# Side-chain swaps in a minibinder against ribonuclease H

The target is a bacterial ribonuclease H, an enzyme that cleaves the RNA strand of RNA–DNA hybrids. Its site combines an aromatic patch, an acidic cluster, several asparagines and a lysine-rich loop.

Target sequence: MIKIYTDGSCLNNPGNGGWAAIIIKNDEITEISGNEKNTTNNRMELLAPISALNKIKDELDIEIYTDSKYVKQGITEWINNWKTNDWKTSKKEDVKNKDLWTQLDILNNSLNIQWKWVKAHAGDEFNEKVDLLAKKAAEKLD

Starting binder, 67 residues: QRYPGSYLTDEEVAELRRLAEEGQRDPRVRRRAIRRAKALLKNPKVTNDEKAFLYERFDDLGYSDKQ

The two are predicted to dock like this:
């Protein structure tokens, strides 16, 4: 079992963003983070799990925790309709962040993942730690 | 599997986009835009595509539905 906590942050939206993940495998804790200029919070919330899952070499079961309902509902509820509608919305517009959604979808289908939502700022130790890491990553851009 | 229809009219979609844009500069408009989007997210007639649209408006407004 691998547990992954993810978070994204954006200091201005759009603006300087950061993402982070904490990967817990057995008793090993690995922290990763990154940043990006001229981005949005939702893009950072997506990039965090993508980046963490690209680090996974094992065939173990994965639990991913996110406090983003956009990410959680998108990957578990919305994505199949996007795929069957050629990534167009009901208004015939391109789905926002398709570039990241397609990457996440490939990873999600290649691994055994349970997506779990966690309420932010509700005392979850790793969610609070990953939130701080994402904010610190965004702050490094200056 | 498909978009079975839209609950939001084109006029409502345009108004929500306008509120999110103006709400980037005006805190009163921002609060109104967030409140309206939250109310729509509770409405069971709002489709999955429209929910994604509403969460994109939170992103425009720098609002995290984490609180």
């Amino acid at each position: 079992m691998i547990k992954i906590y993810t978070d994204g942050s954006c200091l201005n939206n759009p603006g300087n963003g950061g993402w982070a993940a904490i990967i817990i495998k057995n008793d090993e804790i690995t922290e990763i983070s990154g940043n990006e200029k001229n981005t949005t919070n939702n893009r950072m919330e997506l990039l965090a799990p993508i980046s963490a899952l690209n680090k996974i070499k094992d065939e173990l079961d994965i639990e991913i925790y996110t406090d983003s309902k956009y990410v959680k509902q998108g990957i578990t509820e919305w994505i199949n309709n996007w795929k069957t509608n050629d990534w167009k919305t009901s208004k015939k517009e391109d789905v926002k962040n398709k570039d990241l959604w397609t990457q996440l979808d490939i990873l999600n289908n290649s691994l055994n993942i349970q997506w779990k939502w966690v309420k932010a700022h509700a005392g979850d130790e790793f969610n609070e730690k990953v939130d701080l890491l994402a904010k610190k990553a965004a702050e490094k851009l200056d | 599997q498909r978009y079975p229809g839209s609950y939001l009219t084109d006029e409502e979609v345009a108004e929500l986009r306008r509120l999110a844009e103006e709400g980037q500069r005006d805190p009163r408009v921002r609060r109104r835009a967030i409140r309206r989007a939250k109310a729509l997210l509770k409405n069971p007639k709002v489709t999955n595509d429209e929910k994604a649209f509403l969460y994109e408006r939170f992103d425009d407004l720098g609002y995290s539905d984490k609180q």

All structures here are predicted, and every verdict on binding comes from computed assessment of their interfaces, not from measurement.

At the start, the binder's third helix lays Asn48, Lys51, Ala52 and Tyr55 against target Trp78, while its Asp59 hydrogen-bonds to target Asn13, Thr40 and the backbone of Asn41 and Asn42. The first helix faces target Lys91 and Glu93, and the tail reaches the acidic cluster. Each variant is made from the baseline, the best binder so far.

## 1. Positions 10, 55 and 59

With asparagine in place of Asp10, isoleucine in place of Tyr55 and alanine in place of Asp59, predicted binding is far weaker than the baseline's. Asp10 had formed a salt bridge with target Lys91, Tyr55 had covered the aromatic patch, and Asp59 had held a hydrogen-bond network. The variant cannot be placed reliably, and no single swap can be blamed.

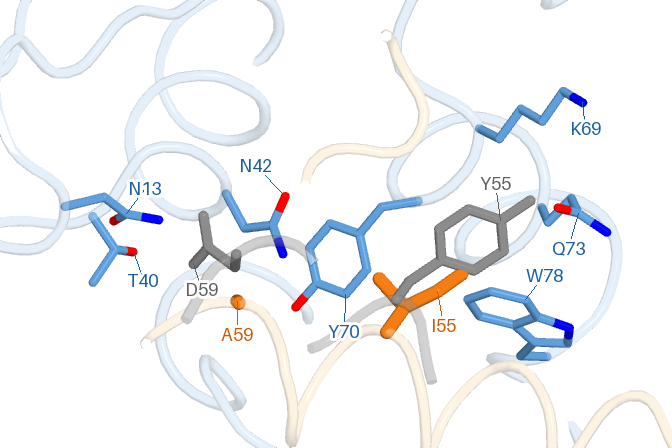
Isoleucine 55 and alanine 59 near target Asn13, Asn42, Tyr70 and Trp78, with old side chains gray, new ones orange and target residues blue. These views use one predicted model apiece and draw its polar contacts as dashes; some don't hold up in repeat predictions, and the text doesn't count them.

## 2. Positions 13, 60 and 66

According to the prediction, leucine in place of both Val13 and Asp60, with aspartate in place of Lys66, binds far worse. The tail's Lys66 had paired with target Asp7, Glu45 and Asp67, whereas aspartate only grazes target Trp117. The other two positions had less to lose, so repulsion from the acidic cluster is my main suspect.

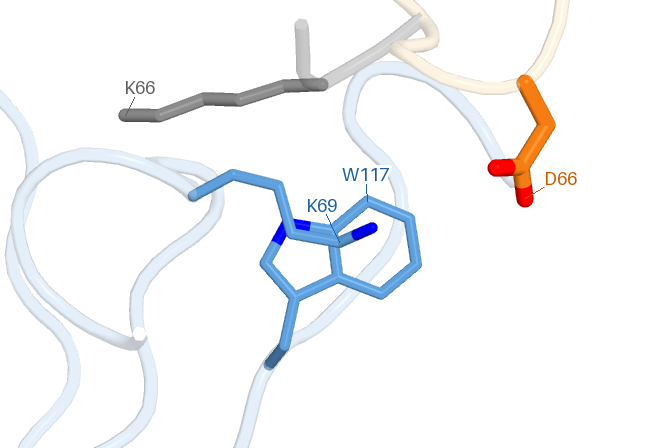
Aspartate 66 with target Lys69 and Trp117, the old binder overlaid on the new pose.

## 3. Positions 52, 59 and 60

Arginine in place of Ala52, proline in place of Asp59 and isoleucine in place of Asp60 seem to weaken modelled binding greatly. No trustworthy arrangement emerges. Arginine may crowd target Trp78, while proline removes the aspartate's side-chain hydrogen bonds and could distort the third helix.

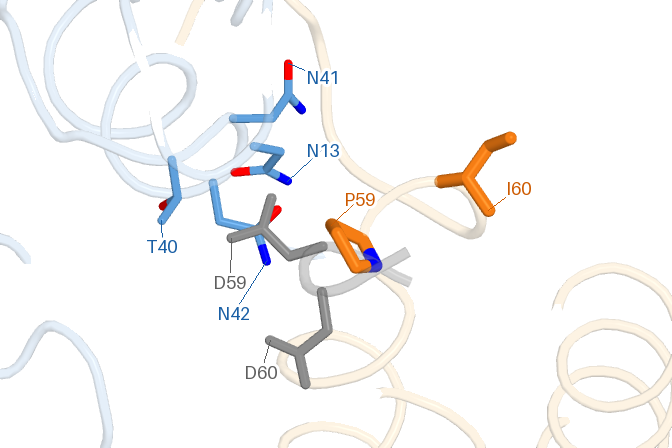
Proline 59 and isoleucine 60, overlaid on the earlier pose, near target Asn13, Thr40 and Asn42.

## 4. Positions 56, 59 and 67

Glutamine in place of Glu56, serine in place of Asp59 and asparagine in place of Gln67 are together about neutral for predicted binding, so the baseline stays. Serine gives up the aspartate's network, but Gln56 adds hydrogen bonds to the target backbone at Asp94 and Lys96, and the binder's N-terminal loop gains contacts. These gains may offset the loss.

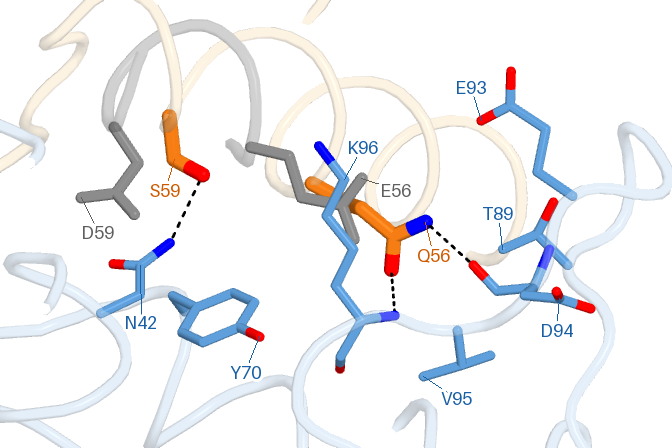
Serine 59 and glutamine 56 with target Asn42, Asp94, Val95 and Lys96.

## 5. Positions 2, 13 and 66

I'd call glutamine in place of Arg2, aspartate in place of Val13 and methionine in place of Lys66 a predicted loser. Position 13 leaves target Lys91, uncharged methionine cannot keep the tail's salt bridges, and the binder shifts. This again hints that position 66 needs its charge.

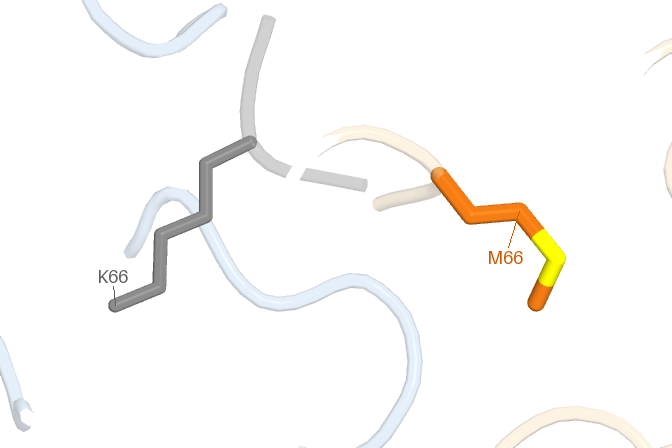
Methionine 66, the old binder overlaid on the new pose, with no target residue close enough to draw.

## 6. Position 55

With leucine in place of Tyr55, the binder is expected to lose much of its affinity. Leucine still meets target Tyr70 and Trp78 but no longer rests against target Lys69, and binder Lys51 also loses its contact with that tryptophan. Hydrophobicity alone appears a poor substitute for the ring's reach and flat face.

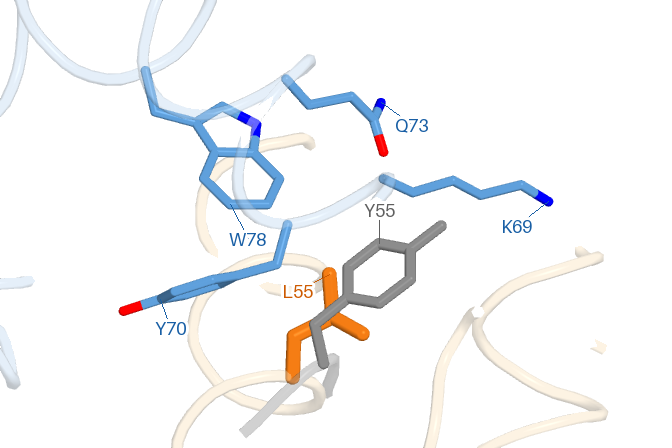
Leucine 55 among target Lys69, Tyr70, Gln73 and Trp78.

## 7. Positions 48, 59 and 60

With histidine in place of Asn48, glycine in place of Asp59 and threonine in place of Asp60, computed binding is far weaker. His48 gains a hydrogen bond to target Asn81 and Thr60 leans on target Asn13, but Gly59 holds nothing. The lost network, perhaps with a loosened helix, probably outweighs the additions.

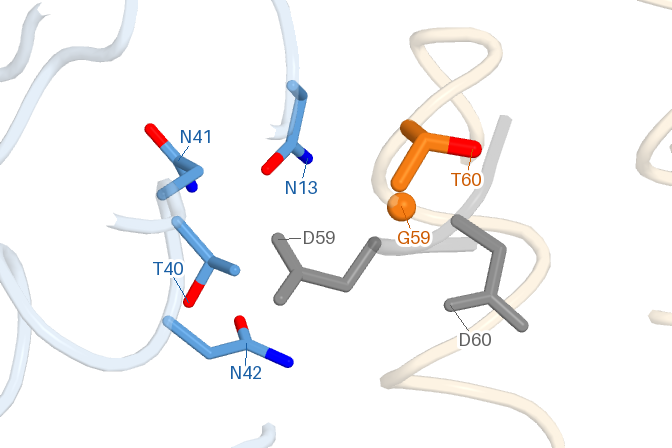
Glycine 59 and threonine 60 near target Asn13, Thr40, Asn41 and Asn42.

## 8. Position 56

According to the prediction, aspartate in place of Glu56 binds better, and this becomes the baseline. Both acids lie against target Lys96, so the contacts don't explain the gain. Possibly the shorter side chain holds its charge near the lysine with less freedom to move.

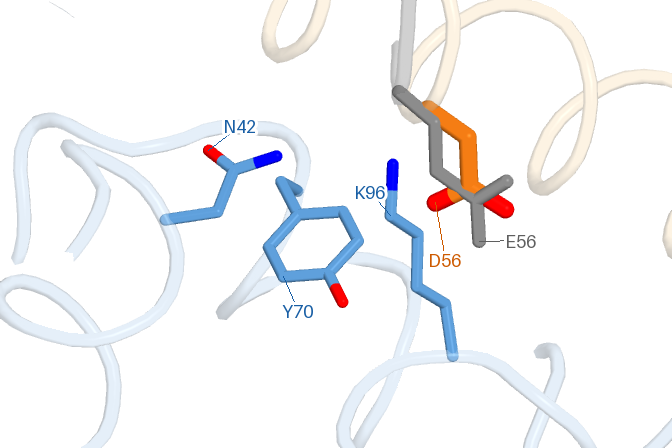
Aspartate 56 with target Asn42, Tyr70 and Lys96.

## 9. Positions 3, 66 and 67

Phenylalanine in place of Tyr3, glutamate in place of Lys66 and asparagine in place of Gln67 appear to weaken predicted binding. Phe3 only brushes target Ser90, where tyrosine had packed, and Glu66 abandons the acidic cluster. A new backbone hydrogen bond from Asn67 to target Lys69 apparently cannot compensate.

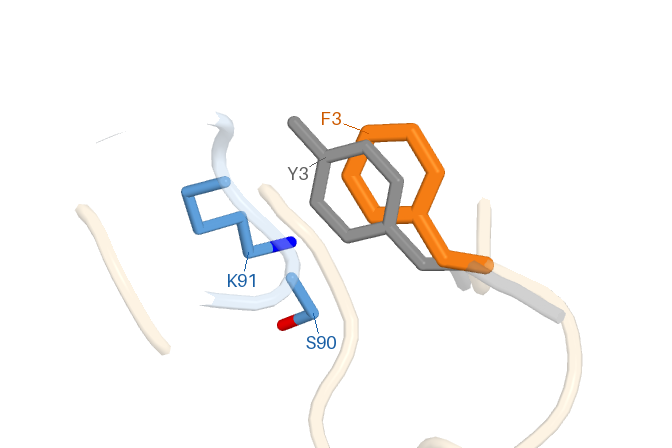
Phenylalanine 3 beside target Ser90 and Lys91.

## 10. Positions 17, 34 and 64

Glutamate in place of Arg17, valine in place of Ile34 and threonine in place of Ser64 hurt modelled binding badly. The first helix loses its salt bridge from Arg17 to target Glu93, the binder shifts, and none of the new residues keeps a lasting contact. The charge reversal is plausibly responsible, though not isolated here.

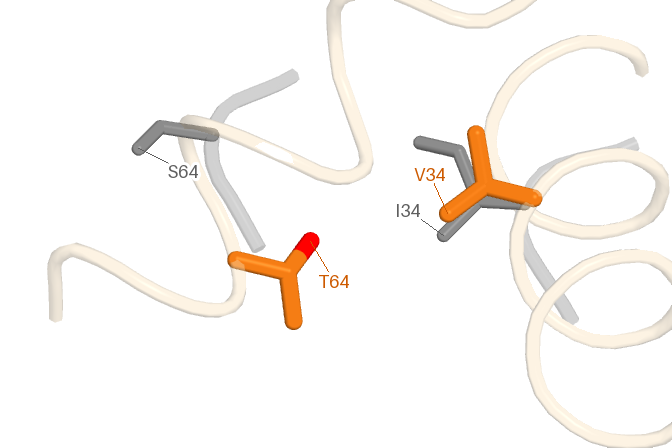
Threonine 64 and valine 34, the old binder overlaid on the new pose, with no target residue in range.

## 11. Position 17

I'd call glutamate in place of Arg17, on its own, a heavy loser in the prediction. It trades a salt bridge to target Glu93 for one to target Lys91. Binder Asp10 already pairs with that lysine, so the second acid may be redundant while adding negative charge near target Glu93.

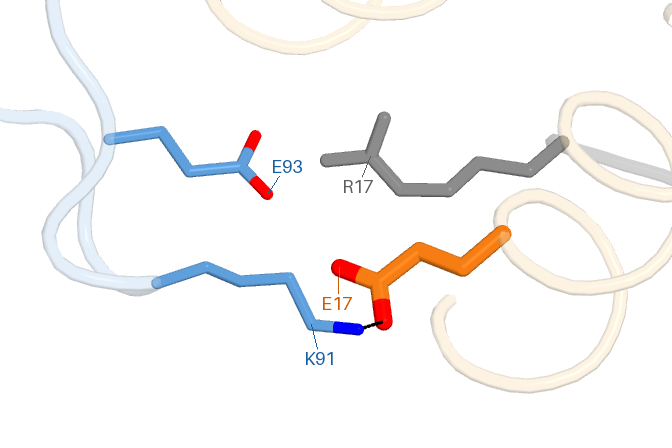
Glutamate 17 with target Lys91 and Glu93.

## 12. Positions 17, 52 and 62

With leucine in place of both Arg17 and Ala52, and arginine in place of Gly62, expected affinity falls sharply. No dependable pose is found. Leucine cannot replace the salt bridge to target Glu93, and extra bulk at 52 may again crowd target Trp78.

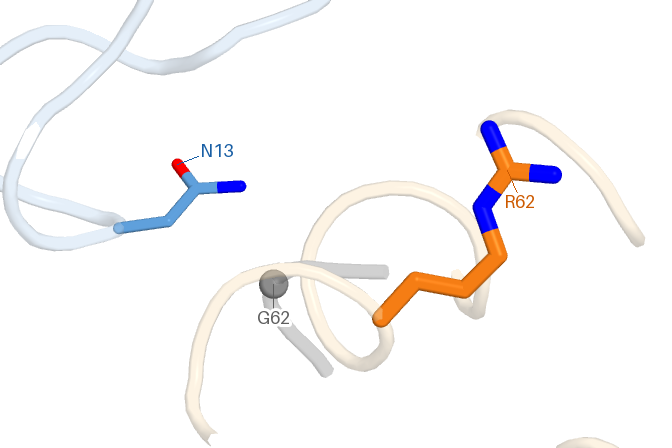
Arginine 62 near target Asn13, the variant overlaid on the earlier pose.

## 13. Position 46

With leucine in place of Val46, the variant is predicted to bind about as strongly as the baseline, and it is not kept. Neither side chain engages the target from this loop, which fits a conservative swap having little effect.

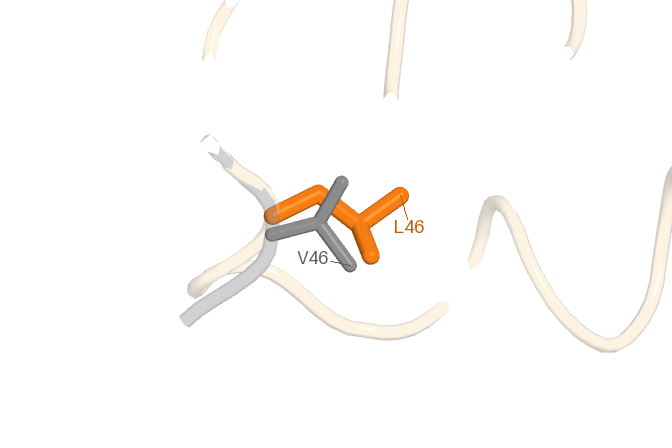
Leucine 46, with no target residue near enough to show.

## 14. Position 65

According to the prediction, tryptophan in place of Asp65 binds far worse. The aspartate only skimmed target Lys69, and tryptophan finds no partner. Elsewhere, binder Lys51 and Asp59 lose packing against target Trp78 and Thr40, respectively. The bulky ring may disturb the tail, but the contacts hardly explain so large a drop.

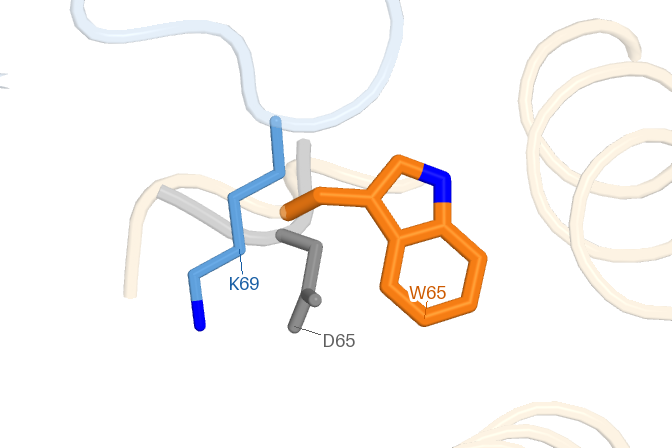
Tryptophan 65 near target Lys69.

## 15. Positions 11, 27 and 58

Alanine in place of Glu11, glycine in place of Pro27 and leucine in place of Phe58 seem to strengthen computed binding, and all three enter the baseline. They sit one in each helix, without steady target contact before or after. The interface offers no explanation, though the helices may settle together differently.

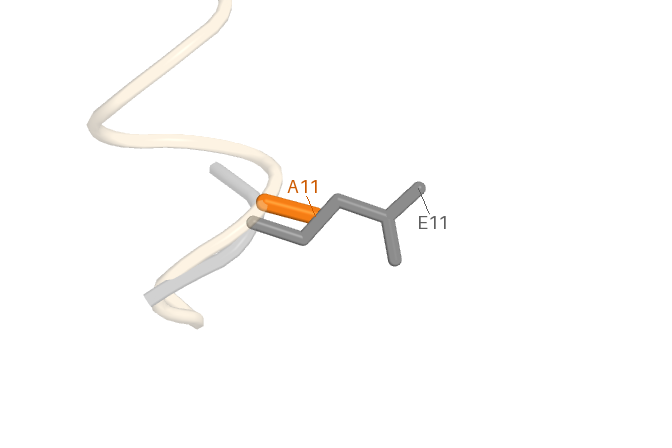
Alanine 11, with no target residue within drawing distance.

## 16. Position 48

Isoleucine in place of Asn48 hurts predicted binding. Both residues touch target Trp78, so the contacts leave the cause open. A small polar amide may suit this early part of the third helix better than a branched hydrocarbon.

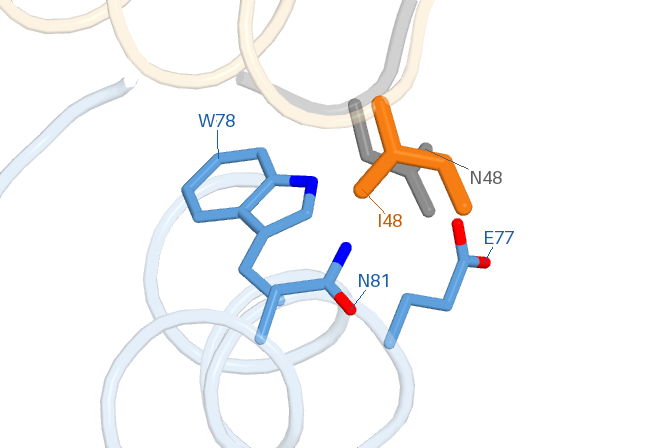
Isoleucine 48 beside target Glu77, Trp78 and Asn81.

## 17. Position 57

I'd call methionine in place of Arg57 a loser for modelled binding. It removes a positive charge close to target Lys96, which ought to help, and makes no contact itself. The arginine may serve the binder internally, perhaps balancing the acids on its helix.

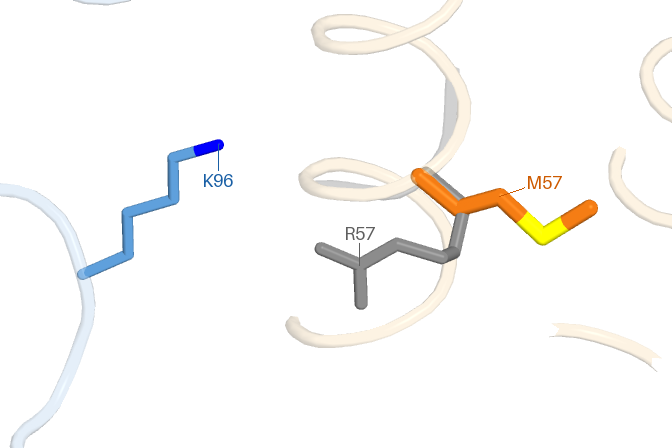
Methionine 57 near target Lys96.

## 18. Positions 2, 13 and 56

With threonine in place of Arg2 and glutamate in place of both Val13 and Asp56, the variant is expected to lose affinity. Glu13 gains a salt bridge to target Lys91, but position 2 loses a backbone hydrogen bond to target Asn85. Undoing the favorable swap at 56 probably contributes.

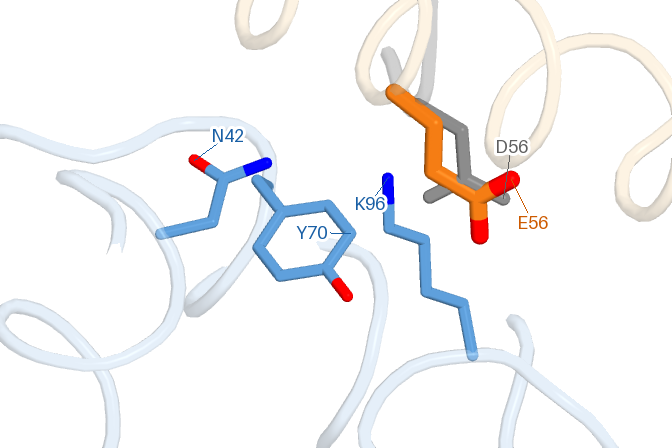
Glutamate 56 with target Asn42, Tyr70 and Lys96.

## 19. Positions 10, 17 and 64

With lysine in place of Asp10, glutamate in place of Arg17 and threonine in place of Ser64, predicted binding is stronger, and all three are kept. Lys10 releases target Lys91, Glu17 takes over that salt bridge, and Thr64 settles against target Asn41, which serine only grazed. Glu17 was very costly alone, so it may work only once the competing acid at 10 is gone. Thr64 and the swaps from variant 15 could also account for the difference.

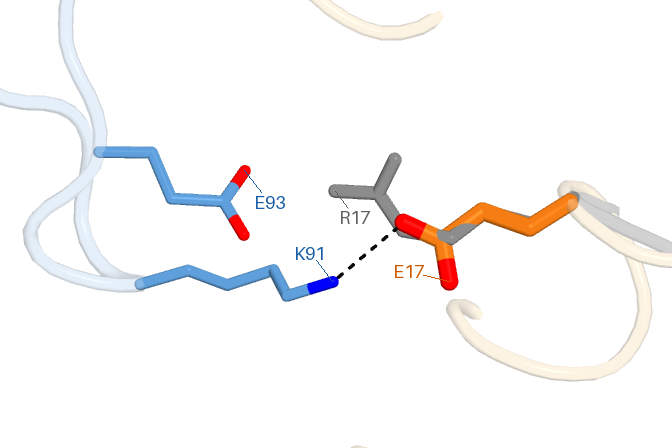
Glutamate 17 alongside target Lys91 and Glu93.

## What the target wants

The best design is variant 19, which also carries the swaps from variants 8 and 15. It is predicted to bind far better than the start, with a confidently modelled interface.

Final binder: QRYPGSYLTKAEVAELERLAEEGQRDGRVRRRAIRRAKALLKNPKVTNDEKAFLYDRLDDLGYTDKQ

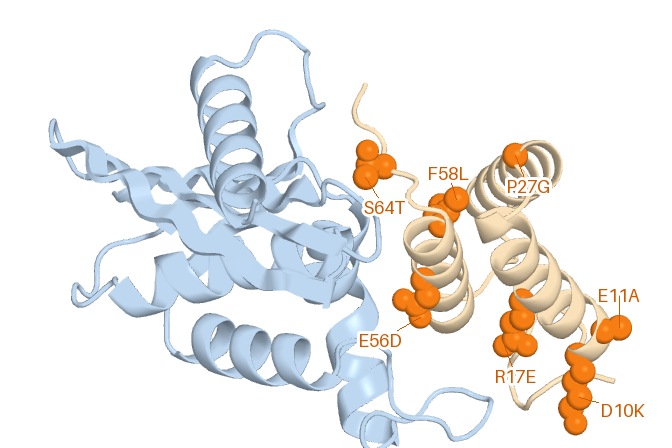
The final complex, target pale blue and binder pale orange, with side chains that differ from the start as orange spheres.

The predictions favor an interface built on the binder's third helix. Tyrosine at 55 spans target Lys69, Tyr70 and Trp78, with Asn48, Lys51 and a small Ala52 gathered around the tryptophan. Aspartate is preferred to glutamate at 56, beside target Lys96, which also pairs with binder Asp60. Asp59 supplies hydrogen bonds to target Asn13, Thr40 and Asn42, and it is replaced without cost only in a variant that gains contacts elsewhere.

On the flanks, the predictions favor lysine at 66 for target Asp7, Glu45 and Asp67, and apparently a single acid on the first helix for target Lys91. Charges at 10 and 17 are therefore best considered together.

Single swaps argue against leucine at 55, isoleucine at 48, methionine at 57 and tryptophan at 65. Bulk at 52 and loss of the positive charge at 66 also look unfavorable, though that evidence comes only from combined swaps.